The target was a putative basic proline-rich protein from Microthrix.

Target sequence: MAELNVLAARVDLRVGAAGSLKAKRAALRPLLDRLANRKELSVAEIDHQDSWQLACLGLAVVATTPGRCQELMDSAERMVWSRPEIEVLGFTTWWLETD

Starting binder: MSLVEIAVEALLQLPVEEHRAHNQALNAIRRRFREGELSEEELREALRAEFERMYEAVGGAPELGEAFRELEERWVEATLAER

The predicted pose of the binder on its target:
């Protein structure tokens, strides 16, 4: 029997040099594009849409094993950490209960 | 693919724990500069040292050297822009 495992993340970010919403979006675009190209990963901006420097992303992965979920989330975390224009303030994960 | 993207792609091959640790070190250096604990010269020296460690962590291949120097400069520029 296949099991449903969902691992979610909240990612808190700061784009410290941004002087406008447009500048923030431009700095975030390469990261968002890379995350969105992953078919196994769902990504959305979930807070701070009106802030020049802050952003909050929500991530979710779903798979049939917890190990696979963790692999997918680890890959996403490496992508998030690799951008010089973006400071990662927090990367928090949790398993969603599925019944 | 740009030099920065080449370096980023190499770093994506590290275990996540190593990548996270290097990034936390970079962020700590940026925070110290932002808080006035480092001069611009000290910032550059600290970032250079951490990027040398990152370069060695991905195997230190000569063809990656220029890419890592470019990524380092991008970190310097991003940090100075926050002043």

Every structure and outcome here came from a prediction model, with nothing measured at the bench.

The first trial combined P15N, R31Y and R74M. The binder's loop residue Pro15 had grazed target Arg78, its Arg31 had formed a salt bridge with Glu87, and its Arg74 had lain against Pro84 while pairing with Glu85. Predicted engagement with the target faded, and the variant could not be placed reliably. Losing two salt bridges may have hurt, but the substitutions could not be judged separately.

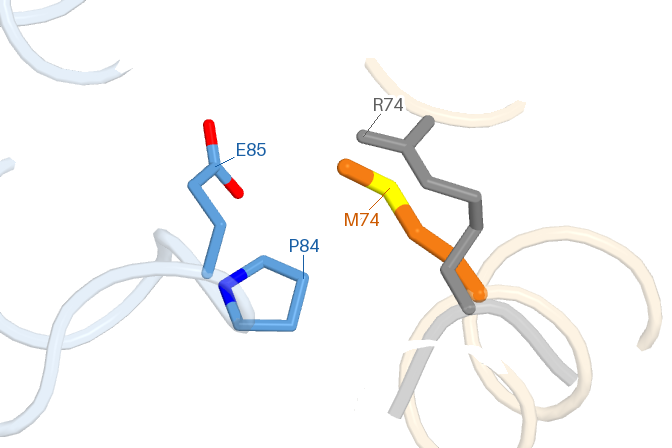
R74M near target Pro84 and Glu85, with the old side chain gray, the new one orange and target residues blue. Dashes in these pictures mark polar contacts in a single prediction; only those that persist from model to model count as bonds in the text.

L12F changed a helix 1 leucine that touched target Arg78 and Met79 and hydrogen-bonded to Arg78 through its backbone. With this substitution, the model predicted an improvement in binding. Phe12 kept those contacts and also reached target Arg34 and Ser82, so the larger ring probably covered the patch more fully. This variant became the incumbent.

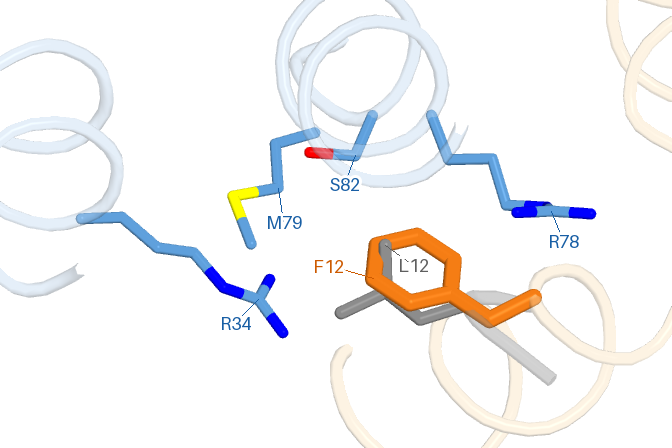
L12F with target Arg34, Arg78, Met79 and Ser82.

Next came H19S, in helix 2, where the histidine had rested against target Arg78. In the prediction, this variant seemed to bind less strongly than the incumbent. Ser19 touched target Trp81 instead, and binder Leu14 lost its backbone hydrogen bond to Arg78. Serine was presumably too small to support that arginine.

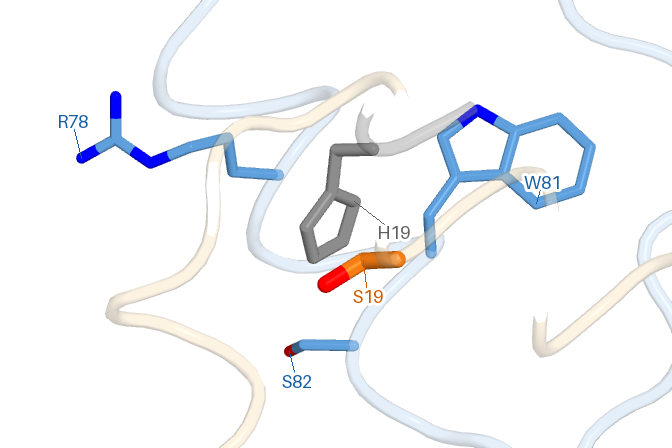
H19S with target Arg78, Trp81 and Ser82.

H19Y replaced the same histidine, again at its contact with target Arg78. Predicted binding improved greatly over the incumbent. Tyr19 packed against both Arg78 and Trp81 and hydrogen-bonded to target Ser82. A longer aromatic side chain with a polar tip apparently spanned a site that histidine only partly filled. The tyrosine was carried forward.

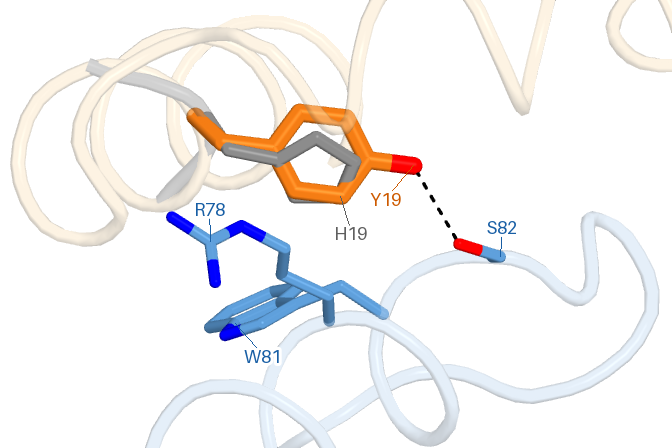
H19Y with target Arg78, Trp81 and Ser82.

R74A trimmed a helix 4 arginine that by then only leaned on target Pro84. Modelled engagement remained about steady. Ala74 scarcely reached the proline, suggesting that the long side chain had added little. The incumbent stayed.

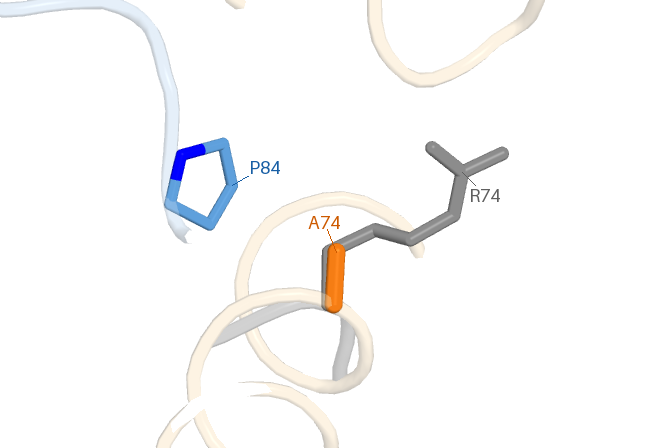
R74A with target Pro84.

The following trial joined R20V, Q24S and E82H. Binder Arg20 had paired with target Glu77 and, like its neighbor Gln24, lain against Trp81; binder Glu82 had touched Gly16 and Ala17, close to the like-charged Glu87. Together, the substitutions brought a large predicted loss of binding. Val20 kept its packing without the salt bridge, and Ser24 nearly lost Trp81. Those losses may have outweighed the new hydrogen bonds from His82 to the backbone of target Gly16 and Glu85.

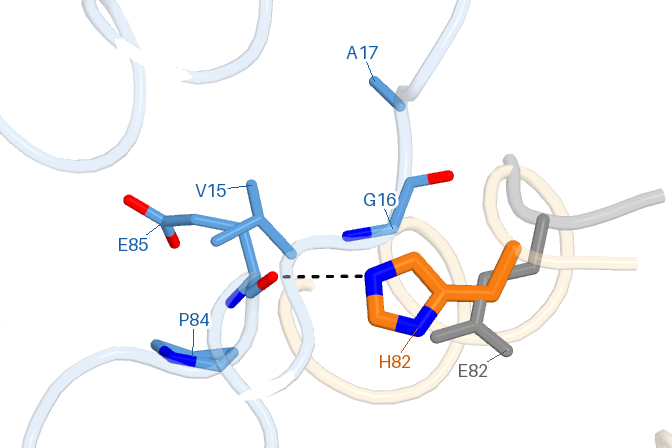
E82H with target Val15, Gly16, Ala17, Pro84 and Glu85.

N27K, L71F and E82Y were tried together. Binder Asn27 had brushed target Trp81, Glu87 and Val88, Leu71 had just reached Pro84, and Glu82 sat against the target's Gly16–Ala17 loop. This variant appeared, computationally, to bind far less strongly than the incumbent. No dependable pose emerged. All three side chains had grown, so crowding was a possible, though unconfirmed, cause.

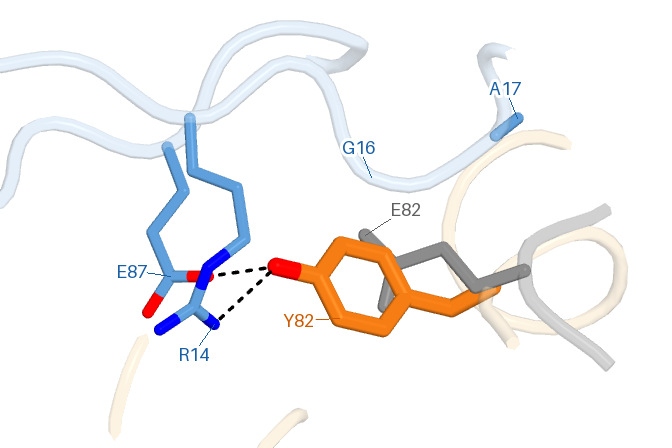
E82Y with target Arg14, Gly16, Ala17 and Glu87.

R20Q, R34N and E82D altered three charged binder residues: Arg20, paired with target Glu77; Arg34, paired with target Glu87 but near Arg14; and Glu82, beside target Gly16 and Ala17. Computed binding deteriorated sharply, and the binder's placement became uncertain. Neutral amides could not reproduce the two salt bridges, a plausible cost, although the shorter Asp82 may also have contributed.

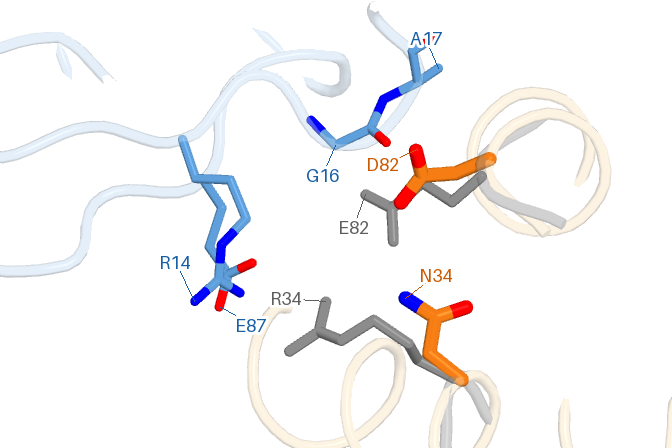
E82D and R34N, laid onto the earlier design's pose, with target Arg14, Gly16, Ala17 and Glu87.

Another trial made P15W, Y19T and W75E. Binder Pro15 had skimmed target Arg78, Tyr19 had engaged Arg78, Trp81 and Ser82, and Trp75 in helix 4 had covered Pro84. Predicted engagement fell steeply, leaving no trustworthy model of the complex. Shrinking position 19 echoed the serine result, but a bulkier loop and a new charge beside the target's proline could have shared the blame.

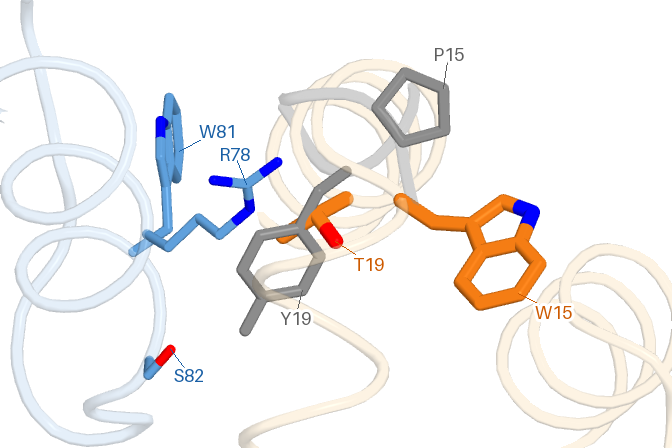
Y19T and P15W, laid onto the earlier design's pose, with target Arg78, Trp81 and Ser82.

F12A removed the ring lying against target Arg34, Arg78, Met79 and Ser82. The predicted result was a loss of binding. Ala12 retained only the backbone hydrogen bond to Arg78. Phenylalanine had now outranked both leucine and alanine, which pointed to side-chain packing as this position's contribution.

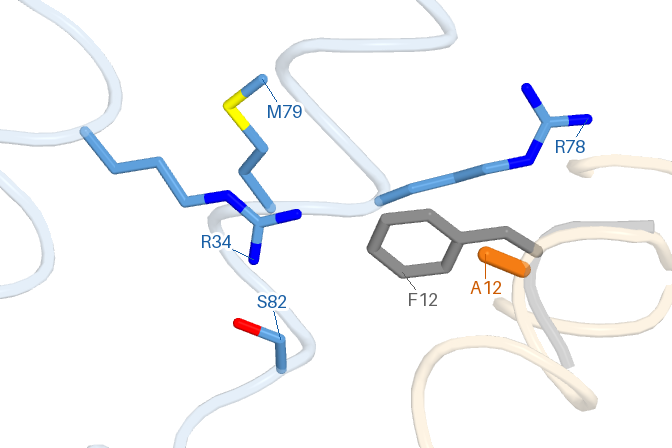
F12A with target Arg34, Arg78, Met79 and Ser82.

E41D shortened a helix 3 glutamate that had no persistent contact with the target. The variant seemed to bind about as strongly as the incumbent in the model. Asp41 kept the charge and likewise stayed clear of the interface. It was not adopted.

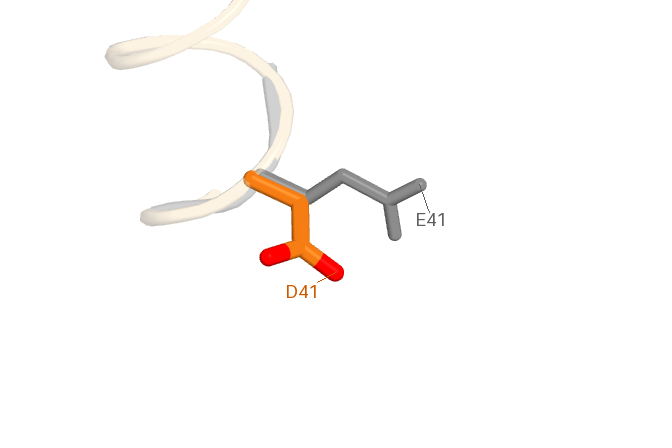
E41D, with no target residue close enough to be drawn.

V16L, R74A and T79V came next. Binder Val16, in helix 2, had packed against target Asp74, Glu77 and Arg78; binder Arg74 had touched Pro84, and Thr79 had made no regular contact. Binding was predicted to improve over the incumbent. Leu16 kept the same three partners, while Ala74 grazed Pro84 and Val79 stayed off the target. Elsewhere, binder Tyr19 gained a hydrogen bond to the Arg78 backbone, and Arg30 settled against target Glu87. Since R74A alone had been neutral, a snugger leucine was an attractive explanation, but it was never separated from T79V. All three substitutions were kept.

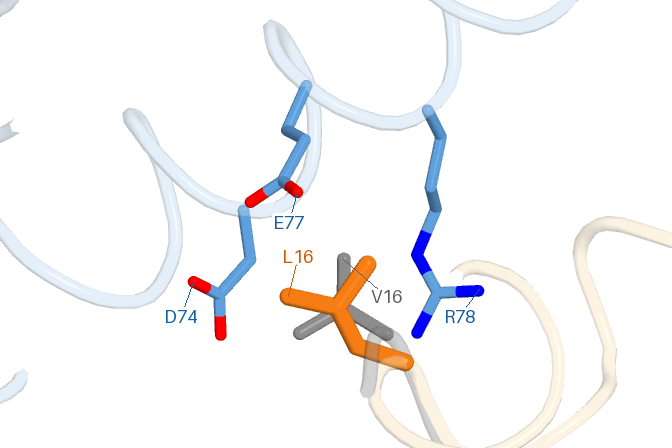
V16L with target Asp74, Glu77 and Arg78.

W75L exchanged the tryptophan on target Pro84 for a smaller hydrophobic residue. Engagement weakened in the prediction. Leu75 still touched the proline, but binder Ala78 no longer did, and new contacts from binder Val8 and Asn27 did not compensate. Proline stacks well on aromatic rings, and leucine probably offered a poorer surface.

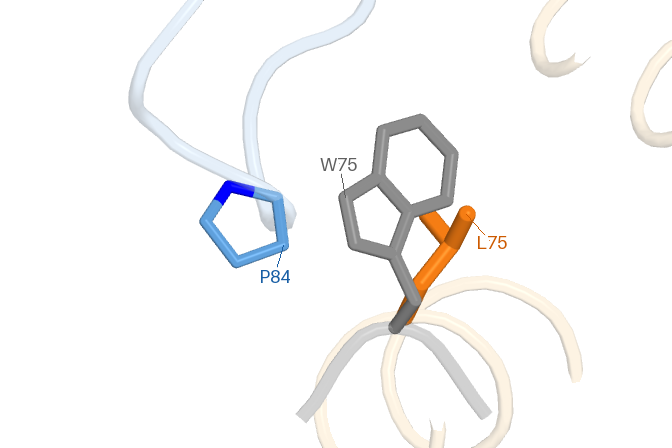
W75L with target Pro84.

E9V, L14R and R31M were combined. Binder Glu9, in helix 1, had formed a salt bridge with target Arg34, the backbone of loop residue Leu14 had bonded to Arg78, and Arg31 had only brushed Glu87. The model returned a large loss of binding. Arg14 of the binder preserved the backbone bond, but Val9 and Met31 made no lasting contacts, and Phe12 lost target Arg34. The net gain of positive charge near the target's arginines may have been unfavorable, though no single substitution could be blamed.

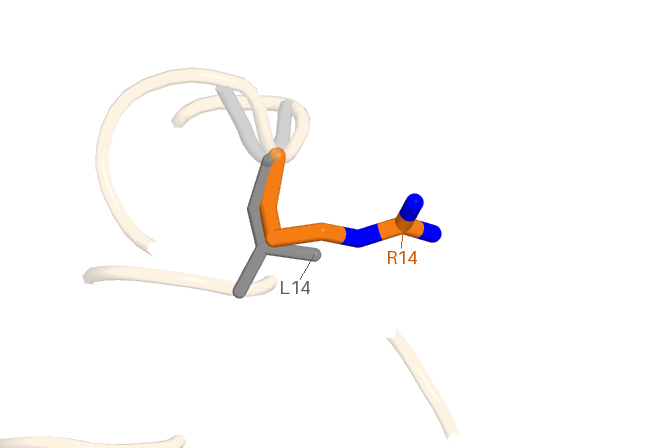
L14R, with no target residue close enough to be drawn.

E9M changed only the glutamate paired with target Arg34. Predicted binding seemed about as strong as the incumbent's. Met9 made only a glancing contact with the arginine, so the salt bridge looked dispensable, and its loss alone was unlikely to explain the previous trial. The incumbent kept Glu9.

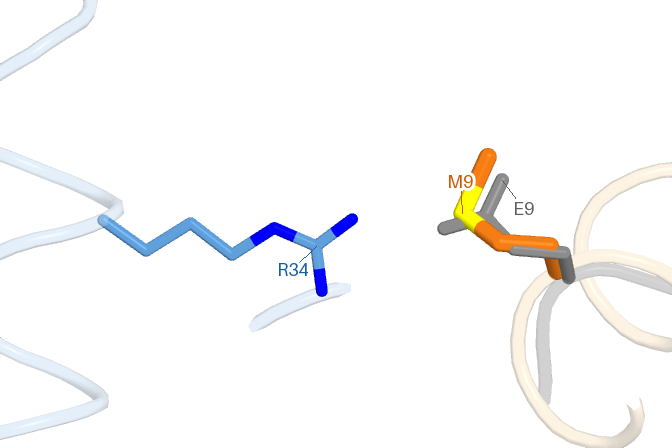
E9M with target Arg34.

L16Y, R31H and E82R changed the leucine against target Asp74, Glu77 and Arg78, the arginine at the edge of target Glu87, and the glutamate beside target Gly16 and Ala17. Modelled binding deteriorated markedly, with no well-defined pose. Tyrosine may have overfilled position 16, or the reversed charge at binder position 82 may have repelled target Arg14, but there were no contacts to decide the matter.

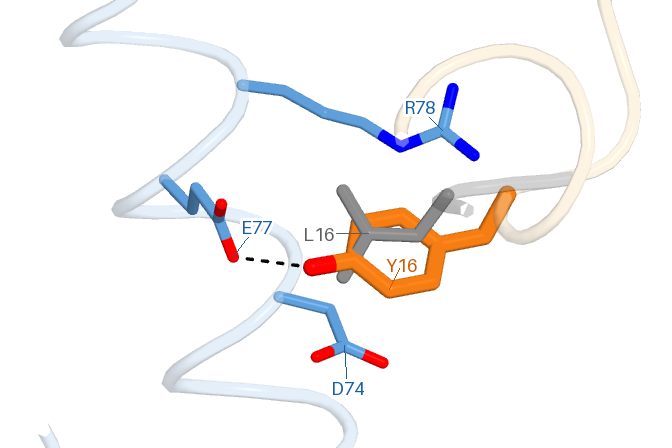
L16Y with target Asp74, Glu77 and Arg78.

R30F replaced a helix 2 arginine that hydrogen-bonded to the backbone of target Pro84 and lay against Glu87. Predicted engagement dropped heavily. Phe30 hardly touched the proline, and a new salt bridge between binder Glu82 and target Arg14 did not make up the difference. A phenyl ring cannot donate a conventional hydrogen bond to a carbonyl or complement an acidic neighbor, which probably accounted for the loss. The incumbent stood.

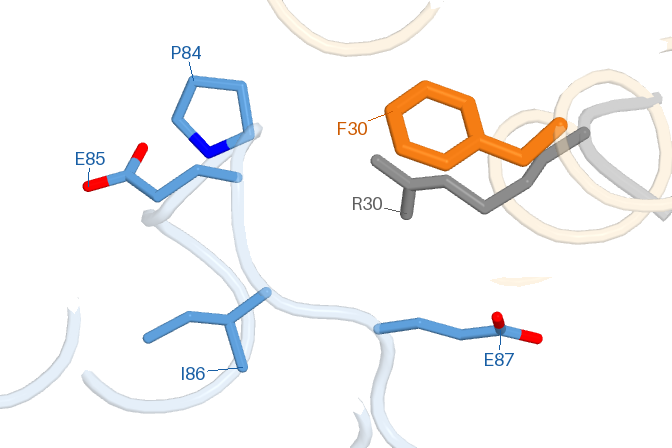
R30F with target Pro84, Glu85, Ile86 and Glu87.

The best design overall carried L12F, V16L, H19Y, R74A and T79V. It was predicted to bind far better than the starting binder, through a confidently modelled interface.

Final binder: MSLVEIAVEALFQLPLEEYRAHNQALNAIRRRFREGELSEEELREALRAEFERMYEAVGGAPELGEAFRELEEAWVEAVLAER

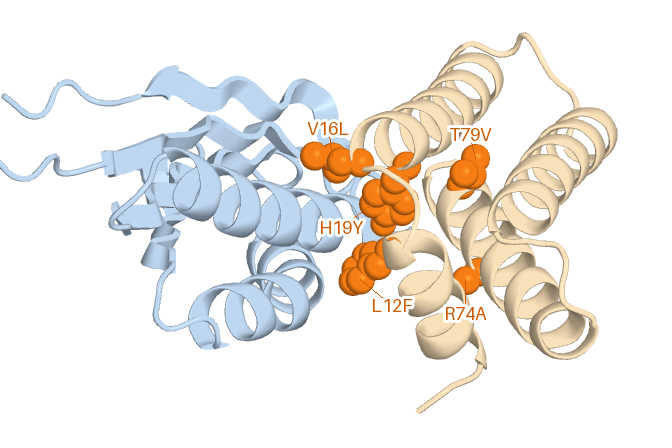
The final complex, with the target pale blue, the binder pale orange and side chains that differ from the start as orange spheres.

The predictions favored a binder that covered the target's helical face around Arg78, Trp81 and Ser82 with large side chains: phenylalanine at binder position 12 and, above all, tyrosine at 19. Leucine suited position 16, though it was tested only in combination, and the backbone at binder positions 12 and 14 supplied hydrogen bonds to Arg78. At the target's Pro84 loop, the preference was for a broad aromatic surface from binder Trp75 and a positively charged hydrogen-bond donor from Arg30.

Binder Arg20 and Arg34, paired with target Glu77 and Glu87, looked worth keeping, as did Glu82, although each was changed only alongside other residues. Binder positions 9, 41 and 74 tolerated methionine, aspartate and alanine, respectively. The predictions argued against small residues at 12 or 19, leucine at 75, phenylalanine at 30, and removing several salt bridges at once.